A minibinder against a deoxyribose-phosphate aldolase-like protein

The target was a deoxyribose-phosphate aldolase-like protein, possibly a single domain of it. Its site combined a largely nonpolar helical surface with neighboring strands bearing several charged side chains.

Target sequence: MKLNKYIDHTLLKPEATATDIEKLCLEAKQYEFASVCVNPTYVSLAYELLQDTNVNVCVVVGFPLGANITETKIMEITNALHDGASEIDMVMNISQFKSNNYDLVADEMRACKKAAGEAVVKVYHITTRILLTLFYQHNRKLANTPNFINTPSYSLSTLP

Starting binder, 64 residues: MSRKEKIKYYFAKIEELNIRLSKANVDEAKEIILQLEKYEKAFYQVLVGSDEFASKRHRIHVIV

Modelled complex:
């Protein structure tokens, strides 16, 4: 299994700059990752940098709390599609889900999928986890694979 | 199992598998990813009546 196509190369820090996004896109292209995952304000830039590649542009919607009303999530989706996103990472309404209001959560997800059209919609329904340790271990295992290059920015270099 | 019971069951399984994935080596991760794909597909089928919210492959966010 080649894990490079399982990776959404993600930069969502509020202080991320256009230069950081350019580096993110170059790395995703070099390592042939599945996507870059960015905040809405950087969808257009990421699309411009990646449009002739096999790397998709993924945007977060309702991020991080999932508490935005459905109409706001839909507007985020439609704007991001206009800007060149092809994958949507929406946060479901975690509060309504924990309140056992499953029909409300499902109705929102259906409405968001309808707004996304042909774009892939992935849903965060669990607190998003950082898998730096897994990526570090994976890179060490794939060091002998001709299509994958270990990057220092994903290494927990202080680990054994 | 009722719909509500299935939703809770599948959600709990997915949550458990994500915790295990965060601690996994590469070989363990491959097996856990396959189980995540199975349970996510079932979860969305029960919750929304469609598995379109599960990607063809589970994705791992690598945050920089």
């Amino acid at each position: 299994m080649k894990l490079n196509k399982y990776i959404d190369h993600t930069l969502l820090k509020p202080e991320a700059t256009a230069t950081d996004i350019e580096k993110l896109c170059l790395e995703a292209k070099q390592y042939e990752f599945a996507s870059v995952c960015v905040n809405p304000t950087y969808v257009s830039l990421a699309y411009e940098l990646l449009q002739d590649t096999n790397v998709n542009v993924c945007v977060v919607v309702g991020f991080p709390l999932g508490a935005n009303i459905t109409e706001t999530k839909i507007m985020e989706i439609t704007n991001a599609l206009h800007d060149g996103a092809s994958e949507i990472d929406m946060v479901m309404n975690i509060s309504q889900f924990k309140s056992n209001n499953y029909d409300l959560v499902a109705d929102e997800m259906r409405a968001c999928k309808k707004a996304a059209g042909e774009a892939v919609v992935k849903v965060y329904h669990i607190t998003t986890r950082i898998l730096l340790t897994l990526f570090y271990q994976h890179n060490r295992k794939l060091a002998n694979t001709p299509n994958f290059i270990n990057t220092p920015s994903y290494s927990l270099s202080t680990l054994p | 199992m009722s719909r509500k019971e299935k939703i809770k069951y599948y959600f709990a399984k997915i949550e458990e598998l994500n915790i295990r994935l965060s601690k996994a080596n590469v070989d363990e991760a491959k097996e856990i990813i396959l189980q995540l794909e199975k349970y996510e597909k079932a979860f969305y089928q029960v919750l929304v009546g469609s598995d379109e919210f599960a990607s063809k492959r589970h994705r791992i966010h690598v945050i920089v």

Initially, the binder's two helices lay against target Phe97, Tyr102 and Met109, while its C-terminal strand paired with the target backbone between Tyr6 and Thr10. All structures were modeled, so every effect on binding described here is a prediction and not a measurement. Each trial mutated the best design so far, the incumbent, and was compared with it.

(1) I14H with N25S left predicted binding about the same. In the first helix, binder His14 rested against target His125, which isoleucine had only grazed, while loop residue Ser25 lost asparagine's faint contacts with target Leu134 and Gln137. The starting design remained the incumbent.

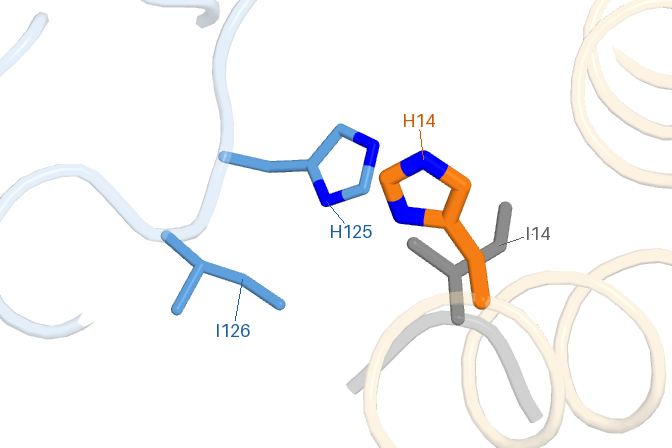
I14H near target His125 and Ile126, with the old side chain gray, the new one orange and target residues blue. Here and below, any dashes link polar atoms that lie close in one sampled model; the discussion ignores those that don't recur across predictions.

(2) K4A with K23F was predicted to strengthen binding. Binder Ala4 still lay against target Tyr102, so that contact did not require a long side chain. At the end of the first helix, Phe23 brushed target Leu131, where lysine had made no lasting contact. A ring plausibly suited this nonpolar neighbor, although neither mutation was tested alone. Both were carried forward.

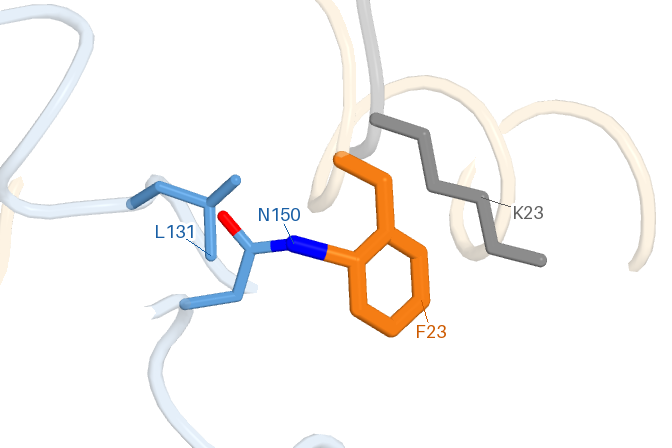
K23F near target Leu131 and Asn150.

(3) I19E, F23K and N25D together were inferior by the score. The three charged replacements gave up light contacts with target Ser153, Leu131 and Gln137, respectively, and the binder shifted. Restoring lysine at position 23 may have undone the previous gain, but the effects were inseparable, and the mutations were discarded.

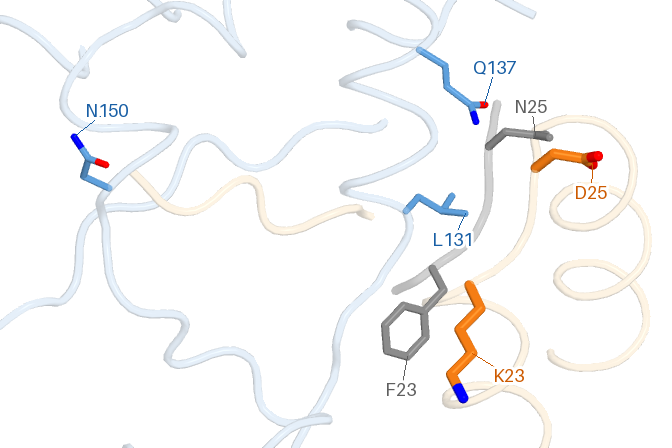
F23K and N25D near target Leu131, Gln137 and Asn150.

(4) With L21D and A29P, the design was less likely to bind, by the model. Binder Leu21 had skimmed target Ile130 and Leu131, and Ala29 target Leu134; neither replacement held a contact, and the binder moved. Aspartate suits nonpolar surroundings poorly, and proline may have distorted the second helix. Neither was kept.

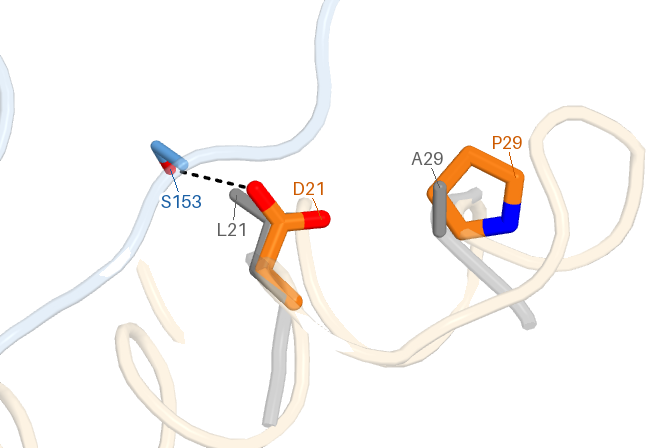
L21D and A29P near target Ser153, with the old binder laid onto the new pose.

(5) The calculation disfavored F11N, F23Q and A24L. From the first helix, binder Phe11 had covered target Met92 and Phe97, whereas the smaller, polar asparagine reached only Phe97. Positions 23 and 24 both lost their slight contact with target Leu131. Reduced nonpolar burial was a likely cause, and the incumbent stood.

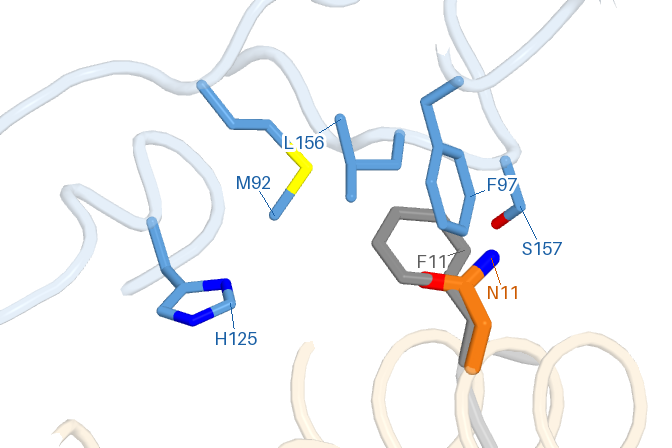
F11N near target Met92, Phe97 and His125.

(6) V48A with F53M was predicted to weaken binding, and the pair was dropped. In the second helix, binder Ala48 kept the backbone hydrogen bond to target Arg110 but lost valine's packing against Ala106, Met109 and Arg110. In the following loop, Met53 retained target Met109 and Lys113 but not Val121 or Val123. The binder shifted, perhaps because this patch was less fully covered.

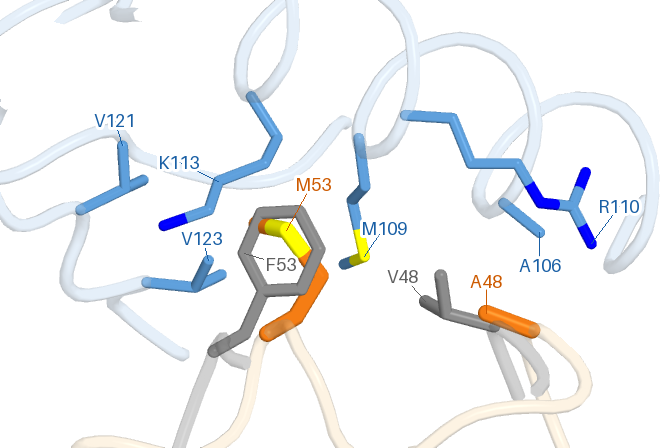
F53M and V48A near target Ala106, Met109, Arg110, Lys113, Val121 and Val123.

(7) I19E, E40S and V46A together were superior by the score and were carried forward. Binder Glu19 lost a marginal contact with target Ser153, and position 46 made no steady contact in either form. In the second helix, Ser40 lightly met target Ile126, as glutamate had not, and binder Phe11 and Ile14 also settled onto it. Removing a charge may have eased this nonpolar packing, though no mutation was isolated.

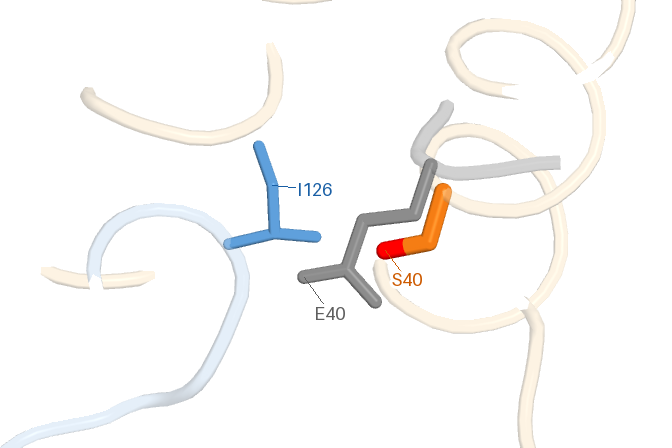
E40S beside target Ile126.

(8) A4E with R59Y made the design less likely to bind, by the model. Binder Glu4 preserved the contact with target Tyr102. Just before the binder's strand, Arg59 had formed salt bridges with target Asp8 and Glu87, despite the like charge of nearby Lys122. Neutral tyrosine kept a backbone hydrogen bond to target Thr128 but lost both bridges, the probable cost. The incumbent was retained.

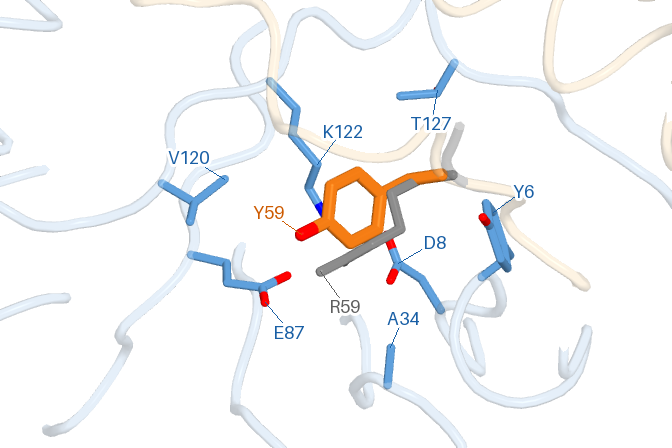
R59Y near target Tyr6, Asp8, Glu87 and Lys122.

(9) I7M, N18L and I60F were predicted to weaken binding greatly and were rejected. Binder Met7 kept isoleucine's contacts with target Phe97 and Tyr102. Leu18 lay against target Thr127 and Thr128 but could not make asparagine's hydrogen bonds to them. In the strand, Phe60 maintained backbone pairing but packed against target Tyr6 instead of Thr128 and Ile130. Either change around Thr128 could have been responsible.

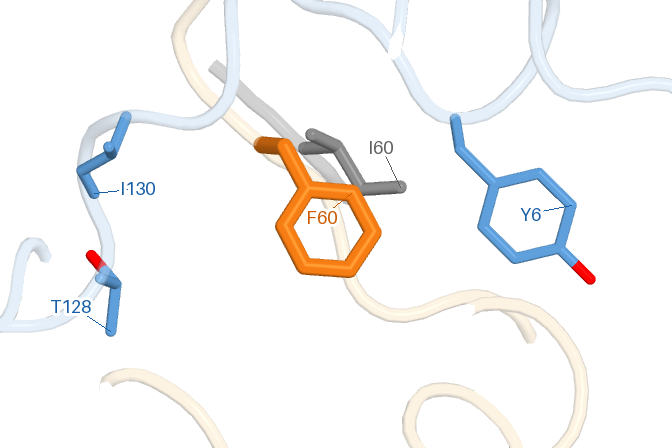
I60F near target Tyr6, Thr128 and Ile130.

(10) A4D, N25D and H58Q were disfavored by the calculation and set aside. Binder Asp4 still met target Tyr102, and Asp25 traded one faint leucine contact for another. Loop residue His58 had rested on target Thr127 and hydrogen-bonded to Thr128, whereas glutamine bonded to the backbone of target Ile126. Binder Asn18 also lost its bond to Thr127, suggesting a disturbed polar network.

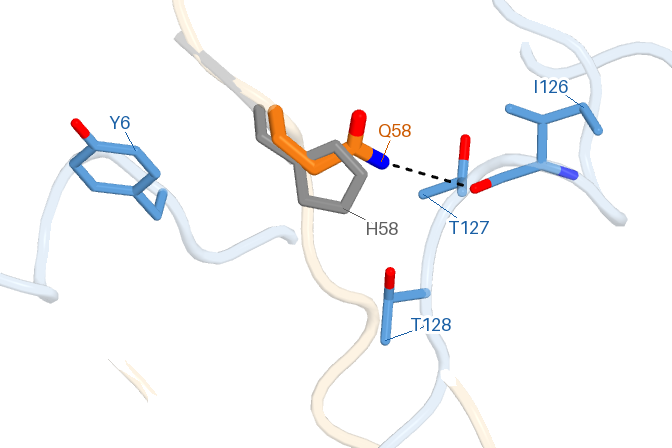
H58Q near target Tyr6, Ile126, Thr127 and Thr128.

(11) F23E with V62L was about equal by the score, so the incumbent stayed. In the binder's strand, Leu62 reproduced valine's backbone pairing and its contacts with target Ile7, Leu132 and Phe135, as befits a similar aliphatic residue. Glu23 exchanged ring packing on target Leu134 and His138 for a backbone hydrogen bond to His138, so phenylalanine appeared dispensable in this combination.

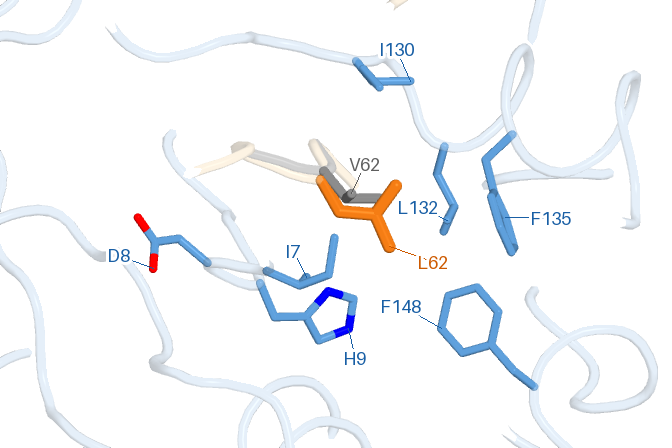
V62L near target Ile7, Leu132 and Phe135.

(12) The calculation strongly disfavored N18Y, L21V and F53Y. Binder Tyr18 lost the hydrogen bonds to target Thr127 and Thr128, Val21 lost leucine's contact with Thr128, and the binder shifted. Tyr53 kept target Met109 and Lys113 but not Val121, possibly because its hydroxyl suited the nonpolar patch poorly. None was adopted.

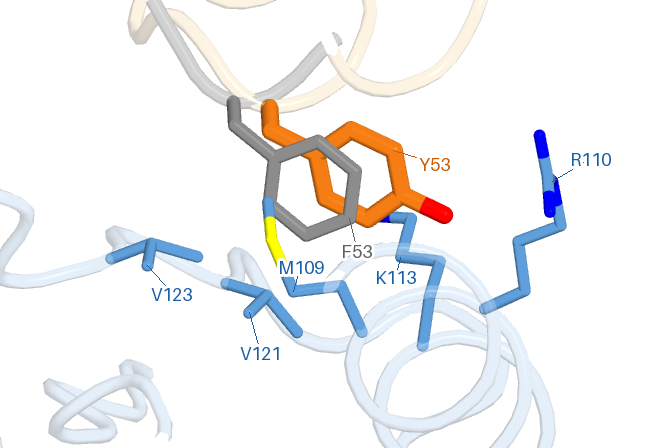
F53Y near target Met109, Lys113, Val121 and Val123.

(13) With R3M, F53V and R57Y, the design was far less likely to bind, by the model. Binder Met3 could not form arginine's salt bridge to target Asp103. Val53, much smaller than phenylalanine, only skimmed target Val121 and Lys122, while loop residue Tyr57 grazed target Tyr6, where arginine had packed against both Lys5 and Tyr6. With three sites affected, the loss could not be apportioned. The incumbent stood.

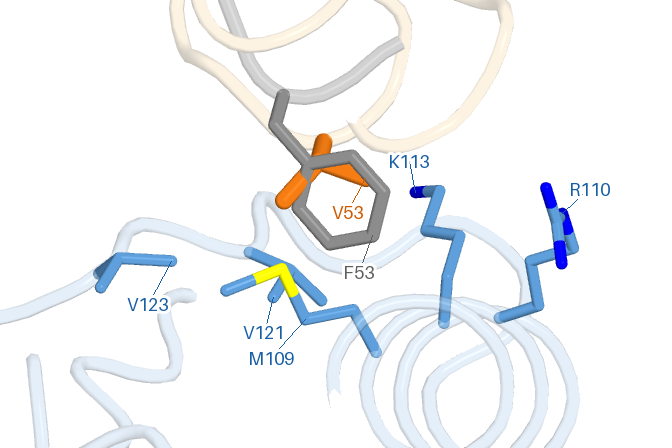
F53V near target Met109, Lys113, Val121 and Val123.

(14) F43Q, Y44P and H58S were far inferior by the score and were discarded. The two rings on the binder's second helix had covered target Phe97, Met109, Val123 and Ile126. Gln43 instead hydrogen-bonded to target His125, and Pro44, which probably strained the helix, scarcely reached Met109. Binder Ser58 lost histidine's contacts with target Thr127 and Thr128, and Asn18 lost its hydrogen bonds there too.

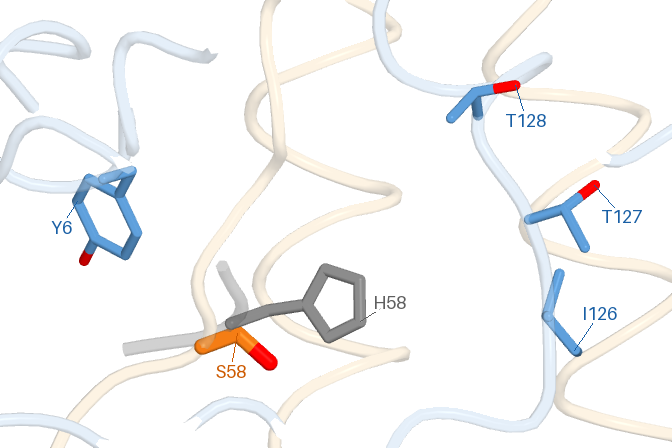
H58S near target Tyr6, Ile126, Thr127 and Thr128.

(15) E31K, S40T and V48A were predicted to weaken binding markedly and were not kept. Binder position 31 had no lasting target contact with either charge, and Thr40 lost serine's light touch on target Ile126. Ala48 again kept its backbone bond to target Arg110 but lost Ala106 and Met109. This second loss involving V48A suggested that valine's bulk mattered, without establishing it.

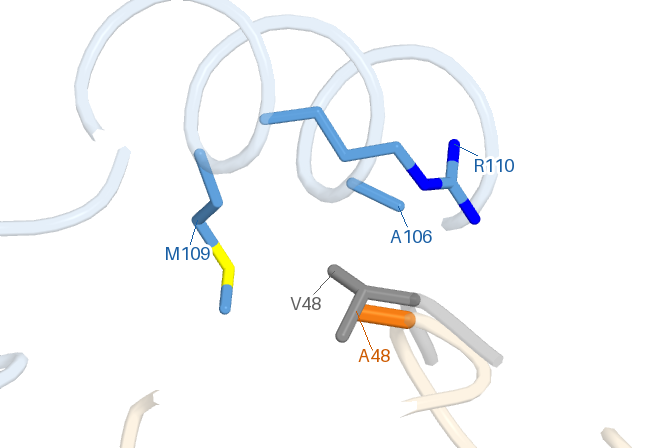
V48A near target Ala106, Met109 and Arg110.

(16) H58I, R59K and I63L left predicted binding essentially unchanged, and the incumbent was retained. The binder shifted, with Ile58 leaving target Thr127 and Thr128 to pair with the backbone of Tyr6 and Asp8. Leu63 lost its backbone bonds to target Ile130 and Leu132 but packed against Ile130 and Ser155. Lys59 formed salt bridges with target Asp8 and Asp89, so the preserved positive charge may have supported this alternative arrangement.

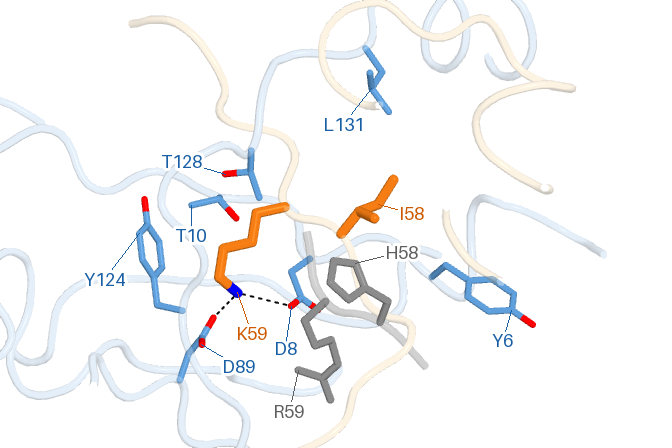
R59K and H58I near target Tyr6, Asp8, Asp89 and Thr128, with the old binder laid onto the new pose.

(17) L21V with L36R was strongly disfavored by the calculation and rejected. Binder Leu21 had lain against target Thr128, which Leu36 in the second helix had brushed; neither replacement held a target contact. These small losses did not fully explain so large a decline. A shorter side chain and a new charge may also have disturbed packing between the binder's helices.

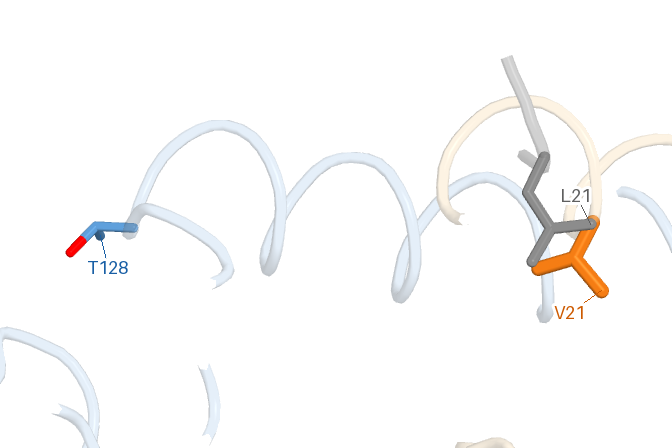
L21V beside target Thr128.

(18) K8N, F23Y and F53R made the design much less likely to bind, by the model, and were dropped. Binder Asn8 replaced lysine's packing on target Tyr102 with a hydrogen bond, while Tyr23 lost target Leu134 and His138. Arg53 left target Met109 and Val121 and merely grazed Lys113, and the binder moved. A cation was probably ill suited to a nonpolar patch bordered by lysine.

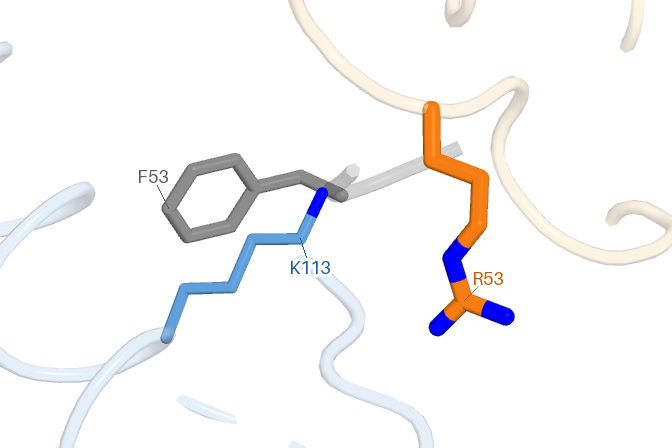
F53R beside target Lys113, with the old binder laid onto the new pose.

(19) S40D with R59H was far inferior by the score and was not adopted. Binder Asp40 restored a negative charge and lost the slight contact with target Ile126, from which binder Phe11 also withdrew. His59, shorter than arginine and mostly neutral, lost the salt bridges to target Asp8 and Glu87, and the binder shifted. Both changes plausibly contributed.

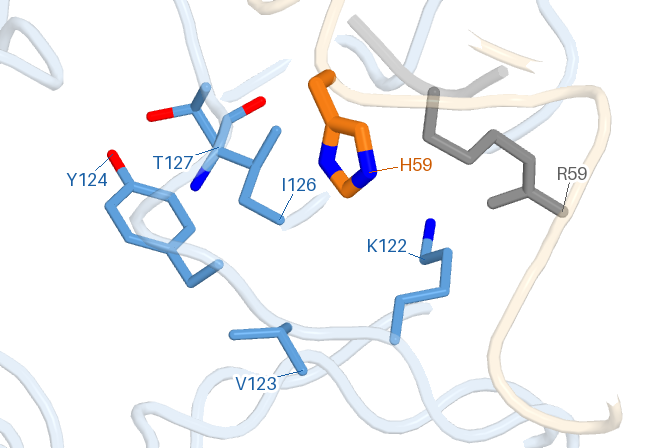
R59H near target Lys122, Tyr124, Ile126 and Thr127.

The best design overall came from trial 7 and carried K4A, I19E, K23F, E40S and V46A. It was far superior to the start by the score, and its predicted interface was confident.

Final binder: MSRAEKIKYYFAKIEELNERLSFANVDEAKEIILQLEKYSKAFYQALVGSDEFASKRHRIHVIV

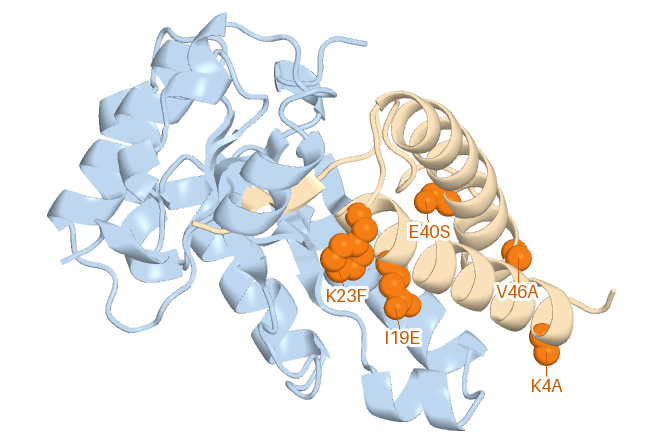
The final complex, with the target pale blue, the binder pale orange and side chains differing from the start as orange spheres.

The predictions favored broad nonpolar coverage of target Met92, Phe97, Tyr102, Ala106, Met109, Val121 and Ile126, supplied by binder Ile7, Phe11, Phe43, Tyr44, Leu47, Val48 and Phe53. Every design that replaced Phe53 fared worse, although always alongside other mutations. They also favored a binder strand, residues 60 to 63, paired with the target backbone on both sides, with valine or leucine at position 62.

Among polar contacts, the calculations favored arginine or lysine at binder position 59, facing target Asp8 and its acidic neighbors, and Asn18 bonding to target Thr127 and Thr128, supported by Leu21. Binder Arg3 supplied a salt bridge to target Asp103, and small, neutral Ser40 accompanied closer packing on target Ile126. Binder His58 and Phe23 were replaceable only in certain combinations. The changes to avoid, as far as these combined mutations showed, were smaller or more polar side chains on the nonpolar patch, proline in the second helix, acid at position 40 and loss of the positive charge at position 59.